# Designing a minibinder for a Sphingomonadales co-chaperone DjlA N-terminal domain-containing protein

Target sequence: MGLFSNLMGRGLDAEVDKSTAVMIPMVAAMAADGNIDDDEIAQIRSICVWSPIYATNSRDQDTQIILRALRLVGDHGAEAACTKAAEVLSPALRETSFCFAARIVFADEHVGLREQKFLEDLIPLLGLDAGRARQIVEVVSIMQHPLNA

Starting binder: MSEEEKKVEELIEYGKRLVEVAESGKVEDVLEEAKEMVEEGVDLETVMEVLYAAYKKTGSEKLKAAYLMVKLYYLLENN

Co-folded model of the target and the binder:
Amino acid sequence: MGLFSNLMGRGLDAEVDKSTAVMIPMVAAMAADGNIDDDEIAQIRSICVWSPIYATNSRDQDTQIILRALRLVGDHGAEAACTKAAEVLSPALRETSFCFAARIVFADEHVGLREQKFLEDLIPLLGLDAGRARQIVEVVSIMQHPLNA
Amino acid sequence: MSEEEKKVEELIEYGKRLVEVAESGKVEDVLEEAKEMVEEGVDLETVMEVLYAAYKKTGSEKLKAAYLMVKLYYLLENN
């Protein structure tokens, strides 16, 4: 039984294409502490510029995908939105989306407890192997080493 | 009534509009209301402050979502 019936499904089913699905875990991770900052937005913009998923979009198209993803998280909750995102995504894109969510979590100088727990909870929601997810987080963490590391 | 008192009353009325829309509508309705308020001369920082204060006072998940949506829009416009 789906979380959202067709009687009420107009909002979630109609709006989750693949590019929005990849964005949902990113914006859910960003919103996990109840706050959003410039570093997280800068990271999302960087992802949109360089990822083949978004790179041919205009800046305005990317903005609309980001806002749509946060609206879905706000209207349905992070767990329901991420579960639907996983259903739309291939196994490879689930890993991609998790990697991007991890990059958002590490964009701040301080990783909050809610963001850490969200990332851990995201692993089963996306159907990821725990060992694989750990490798992804390790690579993302390595990328964030300061010059004096 | 001084001009400063008239401004405070206008801000209170804008705040009531925002909270009412946030609690009764979808999150996207709050963003549209915020855009209308900006056209009327209210800055987005004020909209965010009102929503955040209302969220903290009530614990409302709808107000939290509304605050985050307006803040995200604000940050996206500045990045």

All structures and effects on binding described here come from computation, and none has been measured.

## 1. Variant at positions 28 and 72

What do p.Glu28Asp and p.Leu72Phe do to the starting binder, our first reference? Predicted affinity falls. In helix 2, Asp28 keeps the salt bridge to target Arg71. In helix 4, Phe72 reaches target Ile36 and Ile41, but both it and binder Leu76 lose target Leu67. The ring may fit this hydrophobic patch less well than leucine, though neither mutation is tested alone.

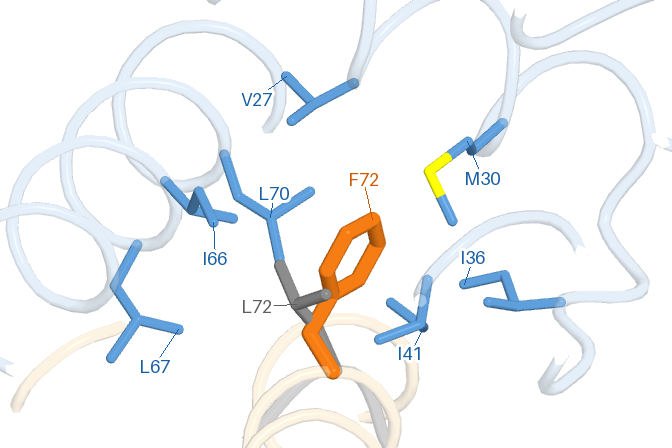
The p.Leu72Phe site with target Met30, Ile36, Ile41 and Leu67, showing the old side chain in gray, the new in orange and target residues in blue. In every panel, a dashed line is a polar contact in that particular model; some don't hold up in repeat predictions, and the text doesn't count them.

## 2. Variant at positions 28, 65, 68 and 75

How does the binder fare with p.Glu28Ala, p.Ala65Asn, p.Leu68Met and p.Leu75Lys? Its predicted affinity drops, and no reliable pose emerges. Alanine cannot form the salt bridge, and lysine puts a charge where Leu75 meets target Ile36 and Ile41. Either could contribute.

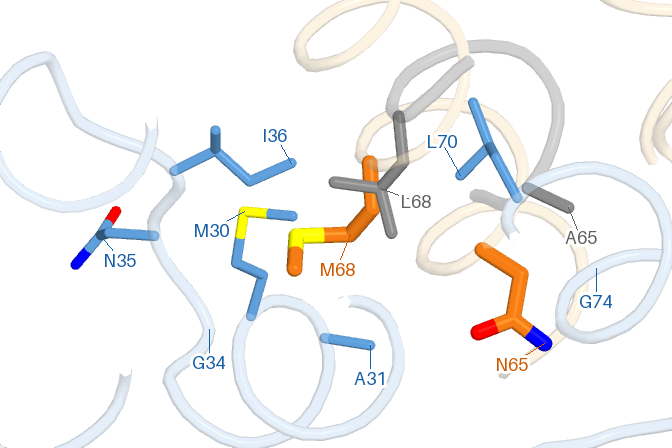
Mutations p.Leu68Met and p.Ala65Asn with target Gly34, Asn35, Ile36 and Gly74.

## 3. Variant at positions 73 and 75

What follows from p.Tyr73His and p.Leu75Thr in helix 4? Predicted affinity falls sharply, leaving the binder's placement uncertain. In the reference, Tyr73 rests against target Leu67 and Leu75 against target Ile36 and Ile41. Smaller, more polar replacements probably cover these nonpolar residues poorly.

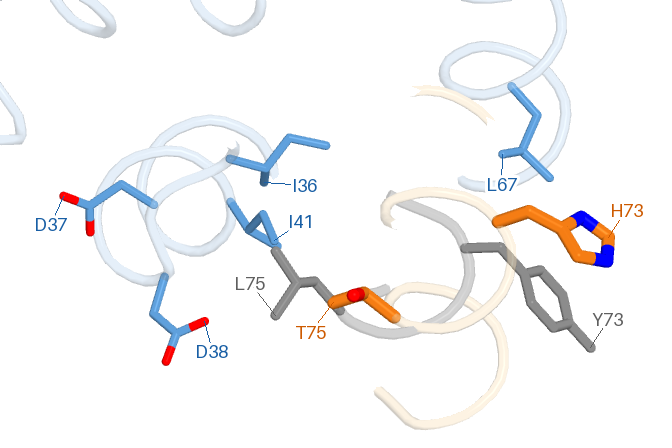
Mutations p.Leu75Thr and p.Tyr73His with target Ile36, Ile41 and Leu67.

## 4. Variant at positions 65, 67, 75 and 76

Can helix 4 take p.Ala65Glu, p.Tyr67Glu, p.Leu75Val and p.Leu76Trp? The result is a large fall in predicted affinity, without a dependable pose. Tryptophan may crowd the space Leu76 fills beside target Ile41, Ile66 and Leu67, while glutamate may be too large for Ala65's spot against target Gly74.

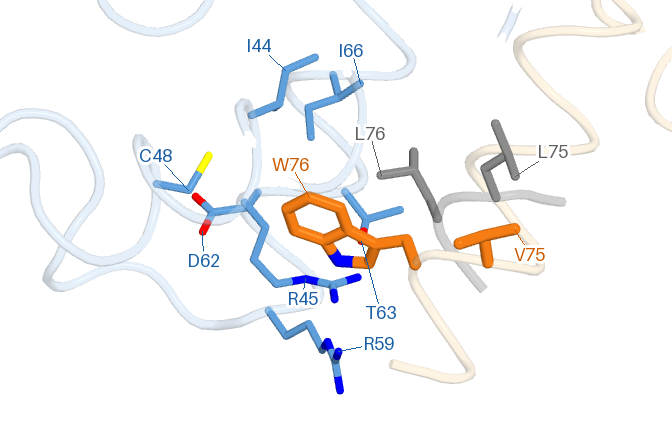
Mutations p.Leu76Trp and p.Leu75Val with target Arg45, Thr63 and Ile66.

## 5. Variant at positions 31, 64, 75 and 76

What about p.Leu31Lys, p.Lys64Tyr, p.Leu75Val and p.Leu76Gln? Predicted affinity declines, and the binder shifts position. Tyr64 removes a positive charge near target Arg114 and meets target Met30 and Ala31. However, Val75 makes no lasting contact, and Gln76 trades leucine's hydrophobic contacts for a hydrogen bond to target Thr63. The gains apparently fail to cover the losses.

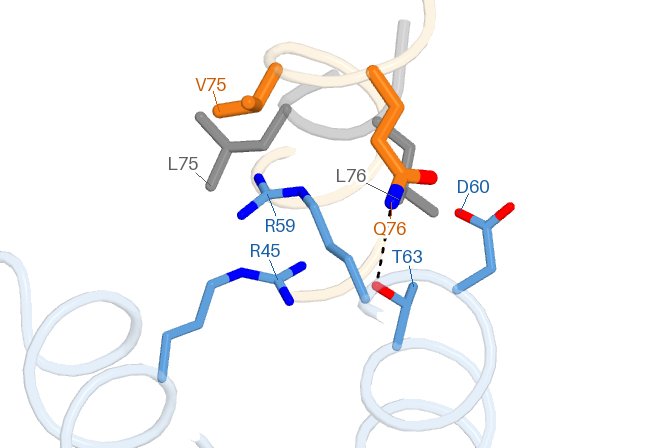
Mutations p.Leu76Gln and p.Leu75Val with target Arg45, Arg59 and Thr63, the old binder overlaid on the new pose.

## 6. Variant at positions 27 and 69

What is the effect of p.Val27Ser and p.Met69Val? They lower predicted affinity. Ser27, in helix 2, gains hydrogen bonds to target Asp75. In helix 4, Met69 spans target Leu67, Leu70 and Arg71, whereas Val69 reaches only Leu70, which suggests that length matters here.

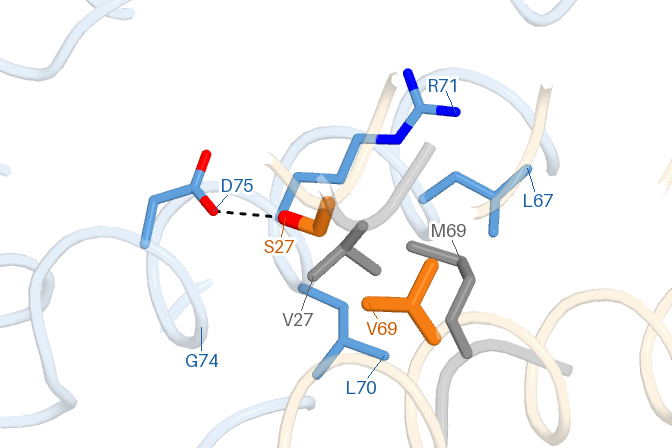
Mutations p.Met69Val and p.Val27Ser with target Leu67, Leu70, Arg71 and Asp75.

## 7. Variant at positions 26, 65, 72 and 76

Where do p.Lys26Gln, p.Ala65Gln, p.Leu72Met and p.Leu76Asp lead? Predicted affinity plunges, and the complex cannot be modelled with confidence. Asp76 is a plausible cause, since burying a charge among target Ile41, Ile66 and Leu67 would mean stripping away its water.

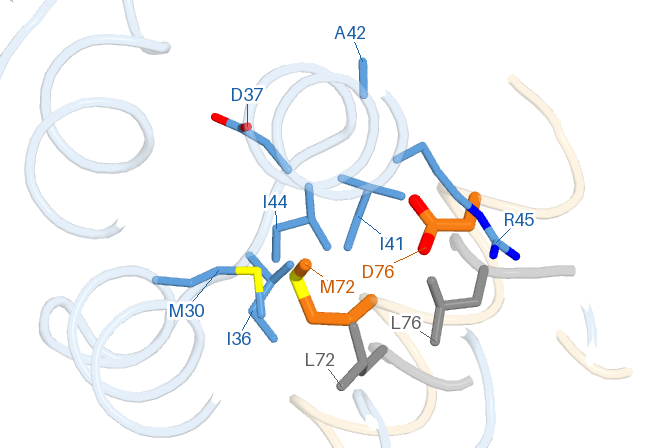
Mutations p.Leu76Asp and p.Leu72Met with target Met30, Ile41 and Arg45, the variant overlaid on the reference pose.

## 8. Variant at positions 27, 68, 71 and 72

How do p.Val27Leu, p.Leu68Phe, p.Lys71Ile and p.Leu72Asn fare together? A steep fall in predicted affinity comes with an unresolved pose. Isoleucine's side chain cannot replace Lys71's hydrogen bonds to target Asn35 and the Ile36 backbone. Polar Asn72 also seems ill suited to target Met30, Ile66 and Leu70.

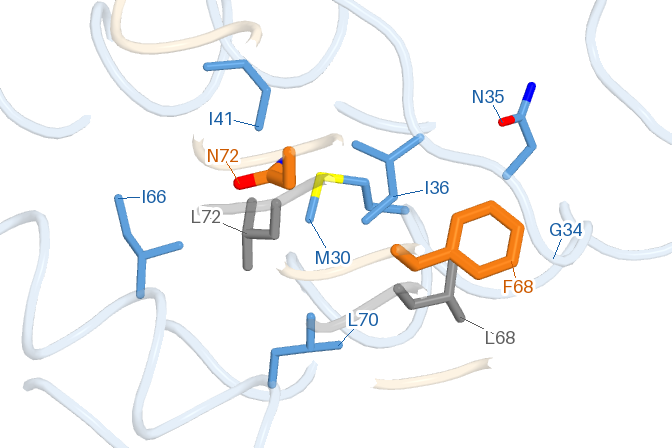
Mutations p.Leu72Asn and p.Leu68Phe with target Met30, Ile36, Ile66 and Leu70, the variant overlaid on the reference pose.

## 9. Variant at positions 27, 28, 75 and 76

What happens with p.Val27Arg, p.Glu28Trp, p.Leu75His and p.Leu76Glu? Predicted affinity falls heavily, and no trustworthy arrangement appears. Losing Glu28's salt bridge may matter, as may replacing both leucines beside target Ile41 with polar residues.

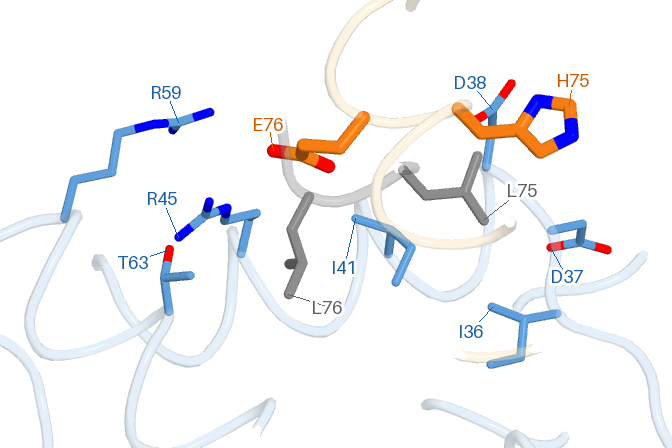
Mutations p.Leu76Glu and p.Leu75His with target Ile36, Ile41 and Arg45, the variant overlaid on the reference pose.

## 10. Variant at positions 28, 64, 68 and 71

What comes of p.Glu28Lys, p.Lys64Arg, p.Leu68Gln and p.Lys71Pro? Predicted affinity is much lower, and the docking is uncertain. Proline could distort helix 4 where it meets the target's Gly34–Ile36 loop, and Lys28 would replace attraction to target Arg71 with repulsion.

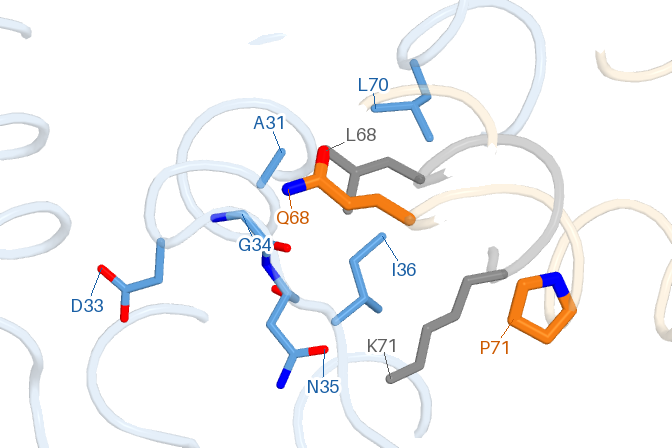
Mutations p.Leu68Gln and p.Lys71Pro with target Gly34, Asn35 and Ile36, the variant overlaid on the reference pose.

## 11. Variant at positions 64, 65, 69 and 79

How does the binder respond to p.Lys64Met, p.Ala65Arg, p.Met69Arg and p.Asn79Gly? Predicted affinity drops steeply, with no convincing pose. Arg65 may be too bulky beside target Gly74, and Arg69 may repel target Arg71. Glycine also removes the terminal side chain near target Ile41.

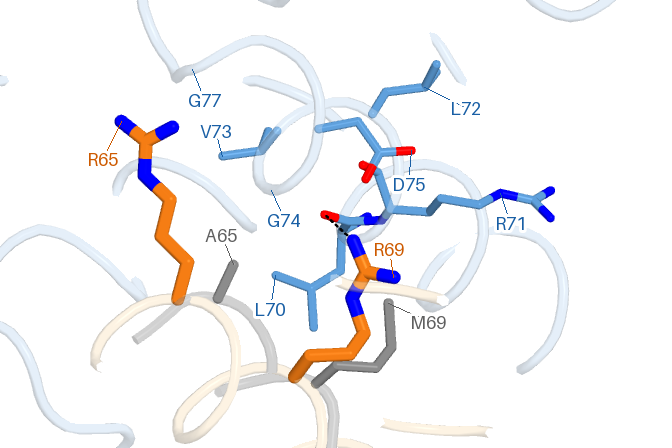
Mutations p.Met69Arg and p.Ala65Arg with target Leu70, Arg71 and Gly74.

## 12. Variant at positions 68, 69, 73 and 76

What do p.Leu68Phe, p.Met69Phe, p.Tyr73Phe and p.Leu76Ile bring to helix 4? Predicted affinity falls as the pose moves. Phe73 loses target Leu67, Ile76 touches only target Thr63, and binder Leu72 loses target Met30 and Leu70. All the replacements are nonpolar, so shape is the likelier problem.

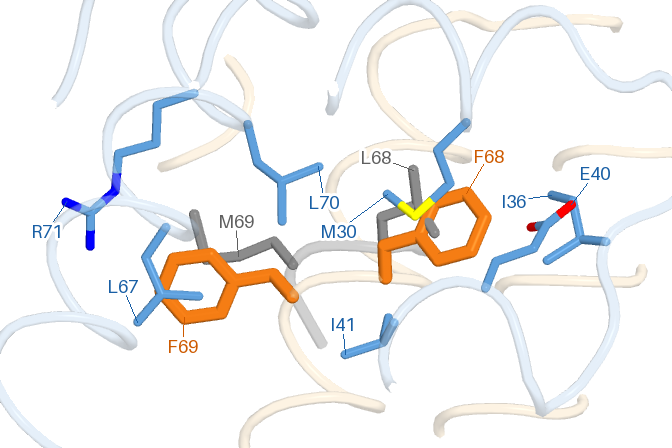
Mutations p.Leu68Phe and p.Met69Phe with target Ile36, Leu67, Leu70 and Arg71, the old binder overlaid on the new pose.

## 13. Variant at positions 19, 40, 48 and 69

What results from p.Val19Ile, p.Glu40Lys, p.Met48Ile and p.Met69Gln? Predicted affinity rises, and this variant becomes the reference. Gln69 keeps methionine's reach to target Leu70 and Arg71, touches target Leu7, and hydrogen-bonds to the backbone of target Leu67 and Arg71. Binder Leu31, Lys35 and Tyr73 also pick up target Met8, Phe4 and Leu3, respectively. Glutamine's length and polar tip plausibly help. The other mutations, in helices 1 to 3, make no lasting target contact but could act through the fold.

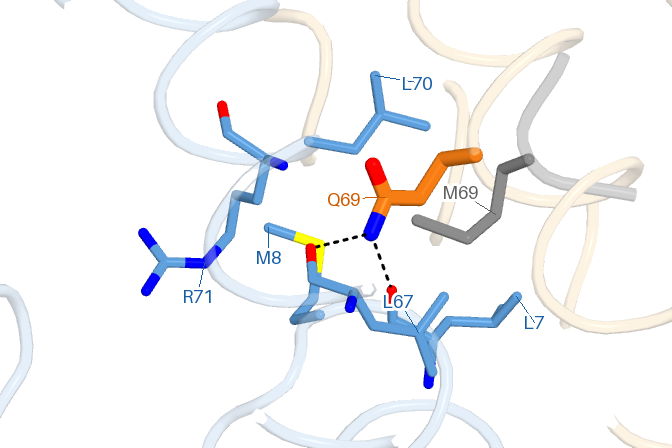
Mutation p.Met69Gln with target Leu7, Leu67, Leu70 and Arg71.

## 14. Variant at positions 32 and 67

What do p.Glu32Asn and p.Tyr67Phe do to this reference? They raise predicted affinity, and both are carried forward. In the reference, Tyr67 hydrogen-bonds to target Asn35, while Phe67, lacking the hydroxyl, simply lies against it. Position 32, in helix 2, stays clear of the target. These contacts do not explain the gain.

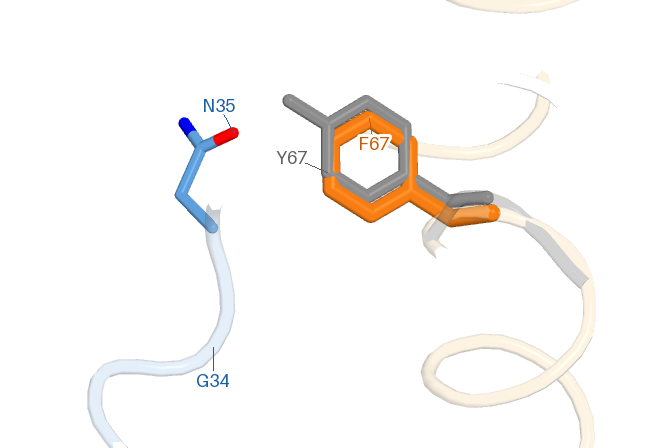
Mutation p.Tyr67Phe with target Gly34 and Asn35.

## 15. Variant at positions 28, 64, 67 and 69

What changes with p.Glu28Ala, p.Lys64Gln, p.Phe67Glu and p.Gln69Leu? Predicted affinity tumbles, and the pose becomes unreliable. Leucine cannot supply Gln69's hydrogen bonds, Glu67 removes the ring beside target Asn35, and Ala28 shortens a side chain that now touches target Met8. Any of these could contribute.

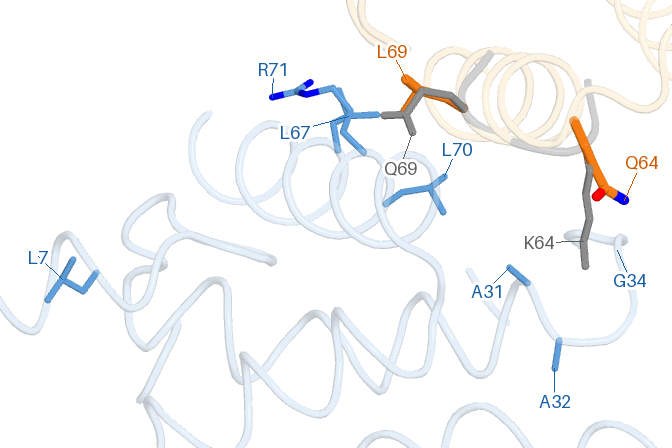
Mutations p.Gln69Leu and p.Lys64Gln with target Ala31, Leu67, Leu70 and Arg71.

## 16. Variant at positions 68 and 69

How do p.Leu68Phe and p.Gln69Asp compare with the reference? They bring a large fall in predicted affinity and leave the pose in doubt. Aspartate is shorter than glutamine and cannot donate hydrogen bonds to backbone carbonyls. Phenylalanine may crowd Leu68's place beside target Ala31, Asn35 and Ile36.

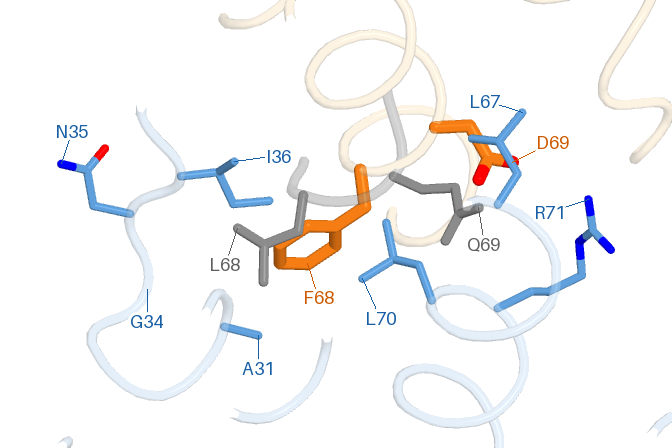
Mutations p.Leu68Phe and p.Gln69Asp with target Ala31, Asn35, Ile36, Leu67 and Arg71.

## What the predictions favor

Variant 14 is the best design, with a confidently modelled interface and far higher predicted affinity than the start. It carries p.Val19Ile, p.Glu32Asn, p.Glu40Lys, p.Met48Ile, p.Tyr67Phe and p.Met69Gln.

Final binder: MSEEEKKVEELIEYGKRLIEVAESGKVEDVLNEAKEMVEKGVDLETVIEVLYAAYKKTGSEKLKAAFLQVKLYYLLENN

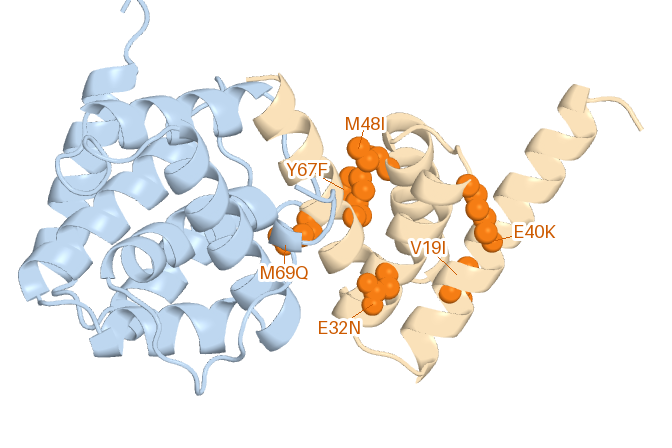
The final complex, with the target in pale blue, the binder in pale orange and side chains that differ from the start as orange spheres.

Because mutations always come in groups, each positional preference is an inference. The predictions favor an interface carried by helix 4, with leucines at binder positions 68, 72, 75 and 76 covering target Met30, Ala31, Ile36, Ile41, Ile66, Leu67 and Leu70.

Around that core, they favor small Ala65 against target Gly74, Phe67 beside target Asn35, and Tyr73 against target Leu3 and Leu67. Long side chains with polar tips supply hydrogen bonds, from Gln69 to the target's helix backbone and from Lys71 to its Asn35–Ile36 loop. Binder helices 2 and 3 add contacts with target Leu3, Phe4 and Met8.

The changes to avoid, on these predictions, are polar, charged, bulkier or beta-branched replacements for the core leucines, larger residues at 65, short or charged ones at 69, and proline within helix 4.